# Fitting a nanobody to a ubiquinone biosynthesis O-methyltransferase

A lone tryptophan sits on one strand of this site, among charged and hydrophobic residues from the surrounding helices, strands and loops. It belongs to the target, a ubiquinone biosynthesis O-methyltransferase from Spirochaetota.

Target sequence: MSEWFEDETFWITYAPLMFDEVRWAEVKTSVDNILKLAPIGPGAPVLDICCGVGRHTSEFARRGFAVTGVDITQAYLDAAKETAAGAPIQPEFIHQDVRHFLRPKSFKLCLNLFASFGYFGNPRDDLLVLKNCARNLSPGGWFILETLGKEVEARDFLVTEEFERGGWQVRTEYEVVDDWEGVRNRWILRDGDKVVDRSFVLRLYSALEMKTALREAGFTQIDIFGGLDGRPYDQNALSLVARAAVK

Starting nanobody, 122 residues: QVQLVESGGGLVQPGGSLRLSCAASGRNFRIDTMHLLAWFRQAPGQGLEAVATISNEGGSTYYADSVKGRFTISRDNSKNTLYLQMNSLRAEDTAVYYCAAGDYARGGREYWGQGTLVTVSS

A model of the two together, with the target as the first chain:
């Protein structure tokens, strides 16, 4: 009955920012911006780490790229396959923990988009993901990572939110932990007498910490932006966007 | 907390114009730091339809086919206000109009107004 919200992966990643129509309108703009930041040739192989329900994977595929989407959640990949139906080149969807995904030197572009980085609860696992992304890129390949950004979270910090989603009353609570190294997120979903209460820690990276981690992972040509549009990372940033290459 | 309050709705004849406003308020809430700003509408007996969006990332706009060329989304960041200019209104534009703001951080935040009714009728 309430299985979809009891799936910890489901409600953490399905807490939608906007209605699906609005999210799809944004996807085309995001892909345009990614390709401007990281130009790659037509049909190039693209890796989408933590691809979720495959919105970006599907858009790259519609543009003729050879896309591989990786996610630990099979239900999201099943939805992603339906979304990508009809694309000129069918994306490959892989059910795997991204810490263990390796296809060395196989991709011209690797993506880790929108708030998927930093959920393992320790910096060593985060670094492993970055190292694997570097290993998965062919020489001259690009990595694009989009995350919250410690500076942005500090500017926009909220202690709690309340909203309604899918018939659920949702309350979220946020707590800075470990001297700003992370933010504990607590999600409380209520539907009458049914209550789902789940917590996780999102690790926060400053621009300096992200550059340091990317260098340690073997990346070069590291740039930080305040959004996929390439704006400066400053007080007007929407997010932290890192672009990096391998040699 | 964050509030989005729509105004400017009302009764208008076909072919007429209205301008909707969405005033945003709240400690440290700025519409220019949200990823996406949007107007939605819900006609009687219908589902919610995205009418227009404006992306702060790149400044691009999207319009539903049913309103393209007639409606314009805009904002005034100094007033923390989102607008929808609606021209050449038709009976099928009758709906409750909602403003929304979205932030992709931390798995998504959504802020919604209470809605303002637009009735297009002779």
């Amino acid at each position: 009955m309430s299985e979809w919200f009891e799936d910890e992966t489901f409600w953490i990643t399905y807490a939608p920012l906007m209605f699906d129509e609005v999210r799809w309108a944004e996807v085309k703009t995001s892909v345009d911006n990614i390709l401007k930041l990281a130009p790659i040739g037509p049909g190039a192989p693209v890796l989408d780490i933590c691809c979720g329900v495959g919105r970006h994977t599907s858009e790259f595929a519609r543009r003729g790229f050879a896309v591989t989407g990786v996610d630990i959640t099979q239900a999201y990949l099943d939805a992603a396959k339906e979304t990508a139906a009809g694309a000129p080149i069918q994306p490959e969807f892989i059910h795997q923990d991204v810490r263990h995904f390796l296809r060395p030197k196989s991709f011209k572009l690797c993506l880790n988009l929108f708030a998927s980085f930093g959920y393992f609860g320790n910096p060593r696992d985060d670094l492993l993901v970055l190292k694997n992304c570097a290993r998965n890129l062919s020489p001259g390949g690009w990595f694009i990572l989009e995350t919250l950004g410690k500076e942005v979270e500090a500017r926009d910090f909220l202690v709690t939110e309340e909203f309604e989603r899918g018939g659920w009353q949702v309350r979220t609570e946020y707590e800075v932990v470990d001297d700003w190294e992370g933010v504990r997120n607590r999600w409380i979903l209520r539907d009458g007498d049914k209550v789902v209460d789940r917590s996780f820690v999102l690790r926060l990276y400053s621009a300096l910490e992200m550059k340091t981690a990317l260098r340690e992972a073997g990346f070069t040509q590291i740039d930080i932006f305040g959004g996929l549009d390439g704006r400066p990372y400053d007080q007007n940033a929407l997010s932290l966007v890192a672009r990096a290459a391998v040699k | 907390q964050v509030q989005l309050v729509e105004s400017g709705g009302g009764l208008v004849q076909p072919g007429g114009s209205l301008r909707l406003s969405c005033a945003a308020s709240g400690r440290n809430f700025r519409i220019d730091t949200m990823h996406l700003l949007a107007w939605f509408r819900q006609a009687p007996g219908q589902g919610l339809e995205a009418v227009a969006t404006i992306s702060n990332e790149g400044g691009s706009t999207y319009y539903a086919d049913s309103v393209k060329g007639r409606f314009t989304i805009s904002r005034d960041n100094s007033k923390n206000t989102l607008y929808l200019q609606m021209n050449s209104l038709r009976a099928e534009d009758t709906a409750v109009y909602y403003c929304a703001a979205g932030d992709y951080a931390r798995g998504g935040r959504e802020y919604w107004g209470q809605g303002t009714l637009v009735t297009v009728s002779s």

All structures and outcomes here were computed, not measured. Residues are numbered sequentially along each chain, not by an antibody scheme.

## The CDR2 and CDR3 loops

Trial 1 made R106S in CDR3 of the starting design, which had no reliable pose and thus no contacts to assign. By the model's reckoning, the variant was a weaker binder than the start. Its pose was also uncertain, leaving the loss unexplained.

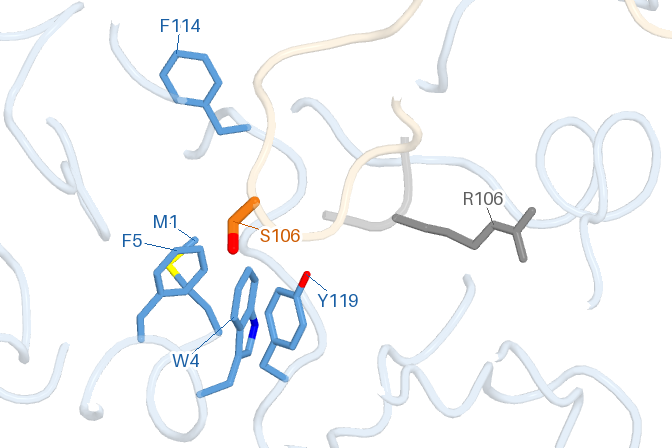
R106S near target W4, F114 and Y119, with the old binder laid onto the new pose (old side chain gray, new one orange, target residues blue). These views use one predicted model apiece and draw its polar contacts as dashes; some don't hold up in repeat predictions, and the text doesn't count them.

Trial 2 made S55K, replacing a small CDR2 serine of unknown contacts with a long, positive lysine. This sequence was predicted to bind more loosely than the start. No dependable pose emerged to show why.

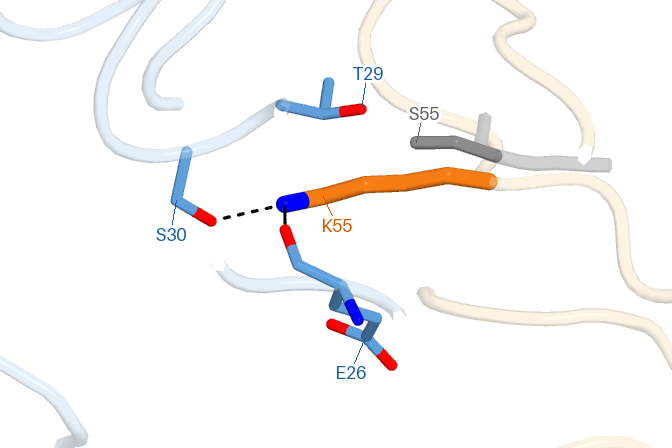
S55K beside target E26, T29 and S30.

Trial 3 removed the same serine's hydroxyl with S55A. Introducing it decreased the computed affinity. Serine was thus preferred here to both a larger and a smaller residue, though the structure remained too uncertain to interpret.

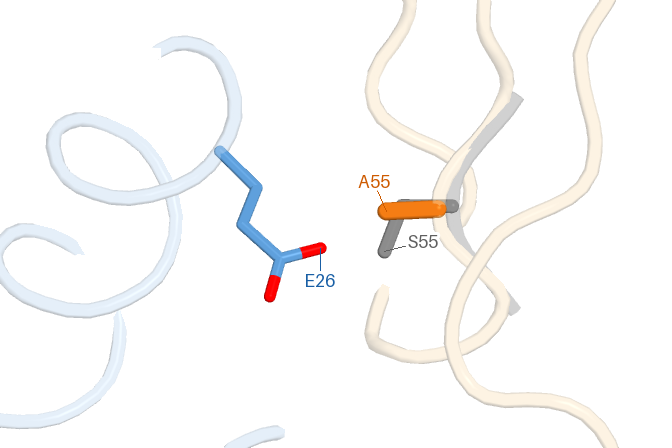
S55A beside target E26.

Trial 4 made G102D, putting an acid in place of a CDR3 glycine with no established partners. The edit impaired modelled binding, and the nanobody's placement stayed unresolved.

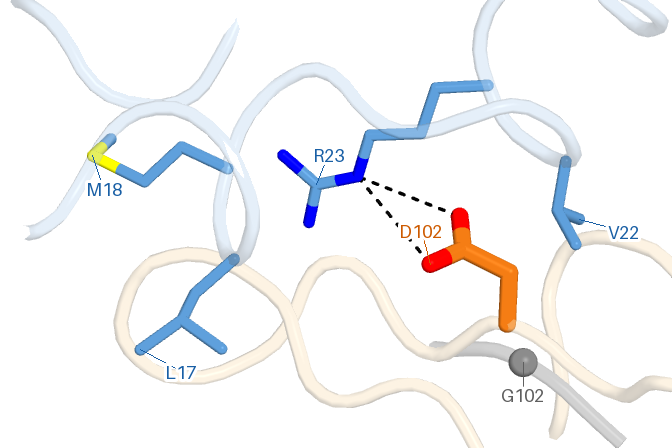
G102D near target L17, M18, V22 and R23.

Trial 5 tried a neutral, branched residue there, G102T. The model rated this variant weaker than the start. Both substitutions may have restricted a backbone that needed glycine's freedom, but no trustworthy contacts supported that inference.

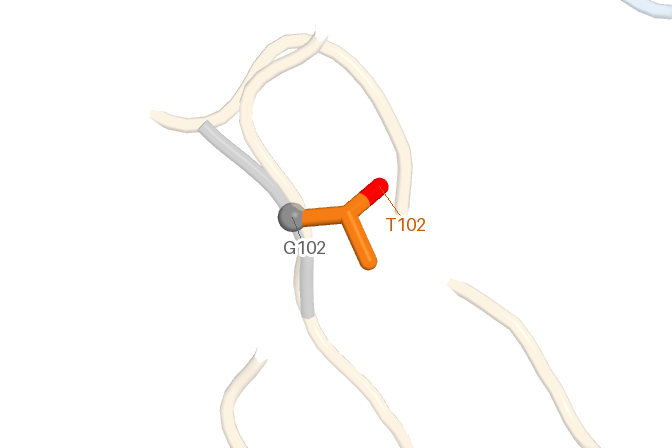
G102T, with the old binder laid onto the new pose and no target residue close enough to draw.

Trial 6 made R106L, exchanging the CDR3 arginine's charge for a hydrophobic side chain. The sequence was expected to bind more loosely than the start. With serine also disfavored, arginine's charge or reach may have mattered, although the pose was again unsettled.

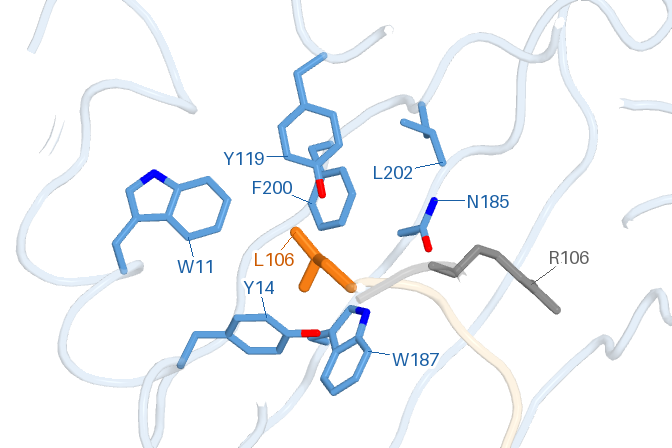
R106L among target W11, Y14, Y119, W187 and F200.

Trial 7 made E57D, shortening a CDR2 acid whose partners were undetermined. The edit lowered the predicted affinity. Keeping the charge was apparently not enough, but there was no firm pose to explain it.

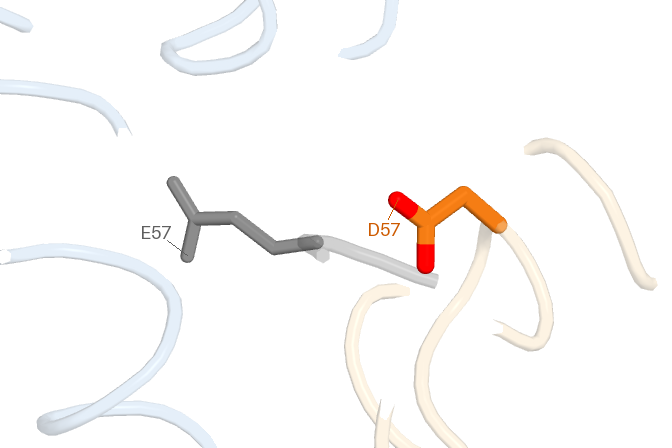
E57D, with the old binder overlaid on the new pose and no target residue within drawing distance.

Trial 8 made A105L, enlarging a CDR3 alanine that likewise had no assignable contacts. It greatly improved modelled binding, and the variant became the running best. The nanobody now took a defined pose, with L105 nestled against target F114, A115, E146, L148 and S239. Leucine probably anchored the loop by filling a partly hydrophobic patch that alanine was too small to cover.

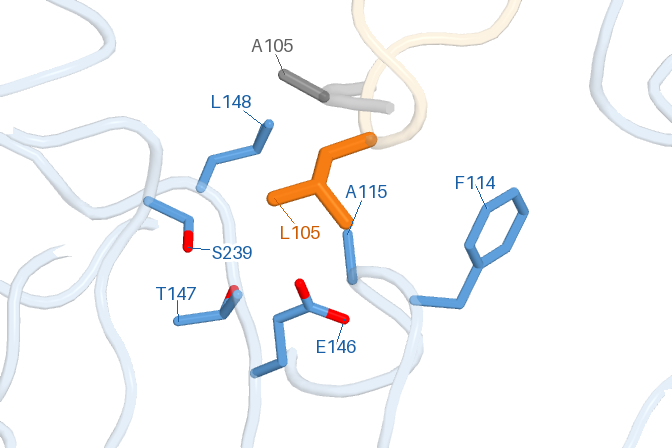
A105L among target F114, A115, E146, L148 and S239.

## CDR2 and the target helix

Trial 9 made S55H on the A105L design, where the serine hydrogen-bonded to target E26. By the model's estimate, the variant was about as good a binder as the running best, and serine was kept. Histidine rested against target E26 and T29, while binder N56 lost contact with target L238. The new packing may have roughly offset what was lost.

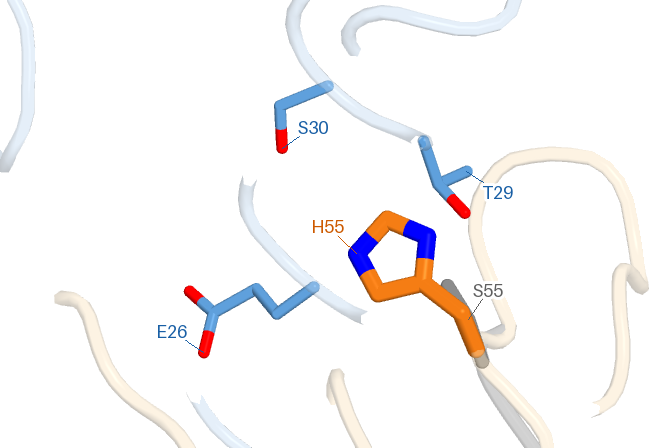
S55H beside target E26, T29 and S30.

## CDR3 and the target strands

Trial 10 made G107P, at a glycine whose backbone hydrogen-bonded to target R165. The sequence was predicted to bind far more tightly, making A105L+G107P the running best. Proline kept that bond and added packing against target L17 and W187. The pose shifted, bringing binder L36 onto target A25 and framework F40 and L48 onto target E21, while contacts with target V22, R155 and N236 were lost. The ring probably both stiffened the loop and offered a nonpolar surface to the tryptophan.

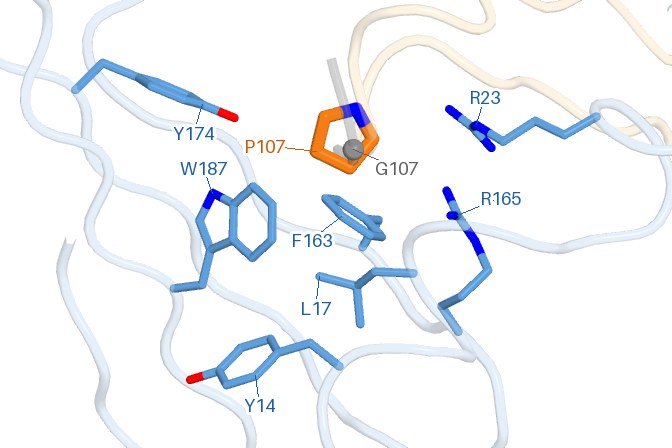
G107P near target L17, F163, R165 and W187.

Trial 11 made L105H, at the leucine that now lay against target F114, A115, E146 and L148. Introducing it sharply decreased the computed affinity. Histidine retained only L148. Binder Y104 gained contact with target F114 but lost its backbone bond to target R23, and binder R106 left target L148. A flat, polar ring seemed a poor match for the patch that leucine filled.

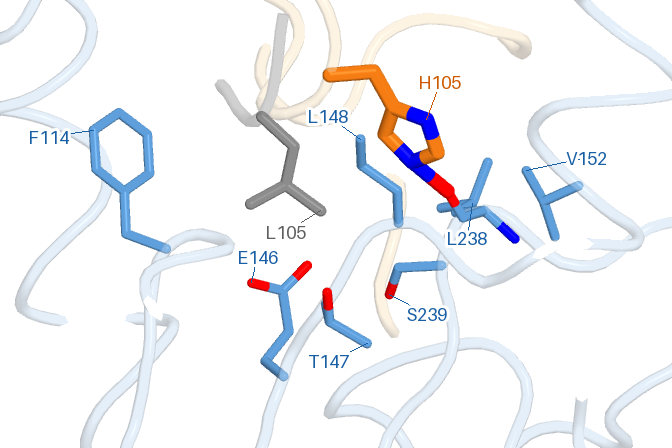
L105H near target F114, E146, T147 and L148.

## CDR2 and CDR1 along the helix

Trial 12 made Y62F in CDR2, where tyrosine leaned on target K28 and T29 and hydrogen-bonded to D32. The edit severely impaired predicted binding. Phenylalanine held no consistent contact, and binder L36, L48 and S55 lost packing along the helix, despite gains at target E153, R155 and L238. Since only a hydroxyl was removed, its bond to D32 probably held the ring in place.

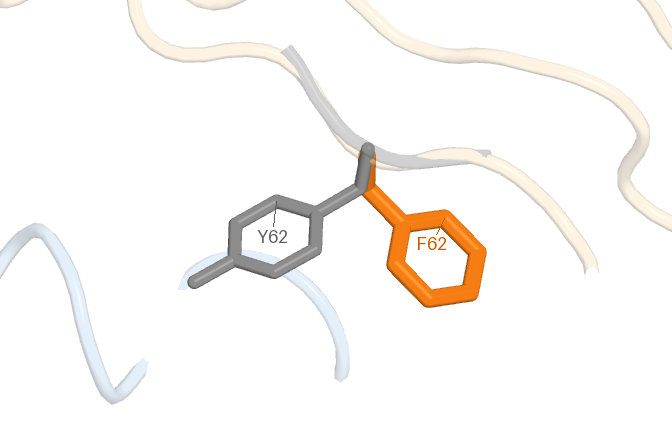
Y62F, with the old binder laid onto the new pose and no target residue near enough to show.

Trial 13 made L36D in CDR1, replacing a leucine that touched target A25 and E26. The model judged the variant much weaker than the running best. Aspartate found no lasting partner, and binder F40, S55 and G58 lost contacts with target V22, T29 and D229, respectively. The short acid likely gave up packing while being repelled by target E26.

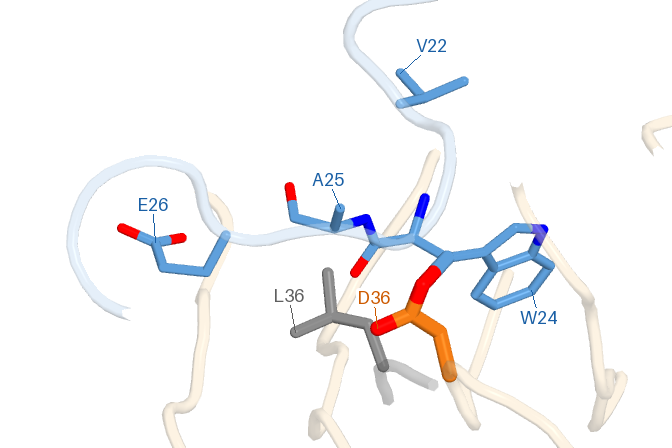
L36D near target V22, W24, A25 and E26.

## CDR3 between helix and strands

Trial 14 made Y104R. The tyrosine lay against target E26 and E146, hydrogen-bonded to E146, and bonded through its backbone to target R23. The new sequence was predicted to bind more tightly, so Y104R+A105L+G107P became the running best. Arginine formed salt bridges with both glutamates and packed against target E26 and L228. Binder E57 also gained contact with target G227 and L228, and binder L105 with target T147. A long, positive side chain probably suited this acidic pair better than a neutral ring did.

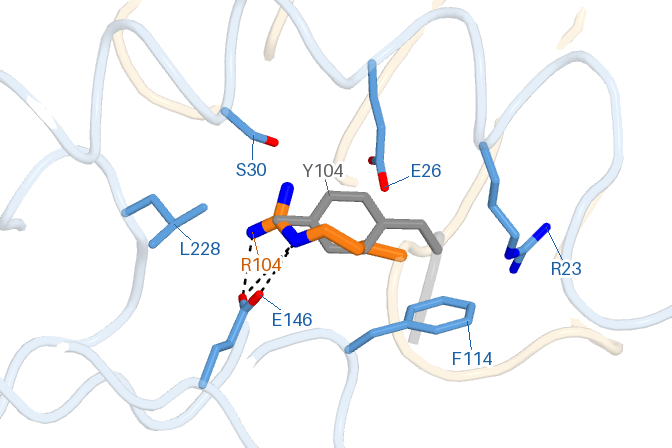
Y104R among target R23, E26, E146 and L228.

Trial 15 made P107N, at the proline that touched target W187 and bonded through its backbone to R165. Introducing it greatly reduced the expected affinity. Asparagine kept the backbone bond but lost W187. Framework packing on target E21 disappeared, and binder L36 moved from target A25 to V22, while new contacts formed at target T29 and R155. Glycine, proline and asparagine all made the R165 bond, so proline's advantage likely lay in its packing and rigidity.

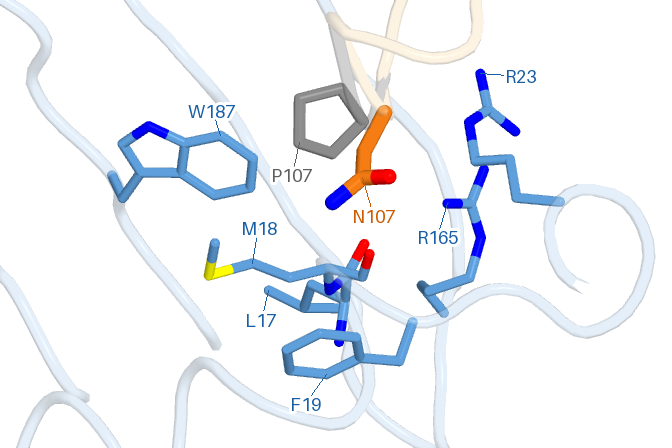
P107N near target L17, R23, R165 and W187.

Trial 16 made G108I, at a glycine that only grazed target E161, F163 and R165. The edit strongly impaired modelled binding. Isoleucine pressed against target F163, T172 and W187, but the pose shifted, trading contacts at target E21 and A25 for others at M18 and N236. Its bulk probably displaced the nanobody, so that local packing came at a cost to the wider interface.

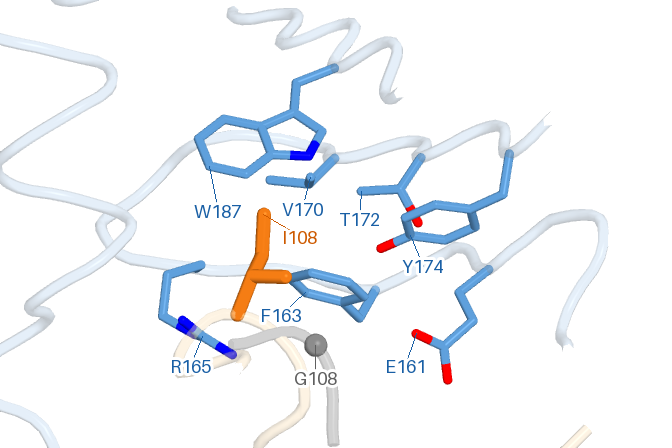
G108I among target E161, F163, R165, T172 and W187.

## The whole interface

The best design overall was Y104R+A105L+G107P, predicted to bind far better than the start.

Final sequence: QVQLVESGGGLVQPGGSLRLSCAASGRNFRIDTMHLLAWFRQAPGQGLEAVATISNEGGSTYYADSVKGRFTISRDNSKNTLYLQMNSLRAEDTAVYYCAAGDRLRPGREYWGQGTLVTVSS

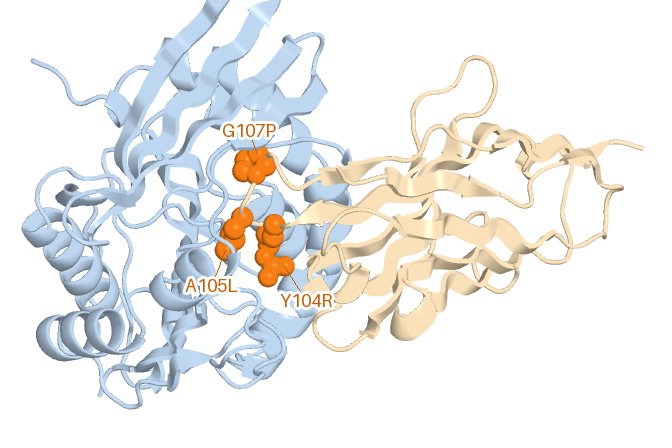
The final complex, with the target pale blue, the binder pale orange and side chains that differ from the start as orange spheres.

The predictions favor a binder whose CDR3 carries arginine at 104 to bridge target E26 and E146, leucine at 105 to cover the patch around target F114 and L148, and proline at 107 against target W187. They also favor keeping arginine at 106, which paired with target E153 in the final model, and glycine at 108. Along the target helix, they favor a nonpolar leucine at binder position 36 and a tyrosine at 62 that can hydrogen-bond to target D32. Framework F40, L48 and W112 covered the area around target E21 and V22, though they were never edited.

The edits to avoid, by these predictions, are polar replacements at binder positions 105 and 107, an acid at 36, bulk at 108 and loss of the hydroxyl at 62. Keeping binder G102 and E57 rests on weaker evidence, since both were varied only in designs with no reliable pose, while position 55 accepted serine or histidine about equally once the pose was defined.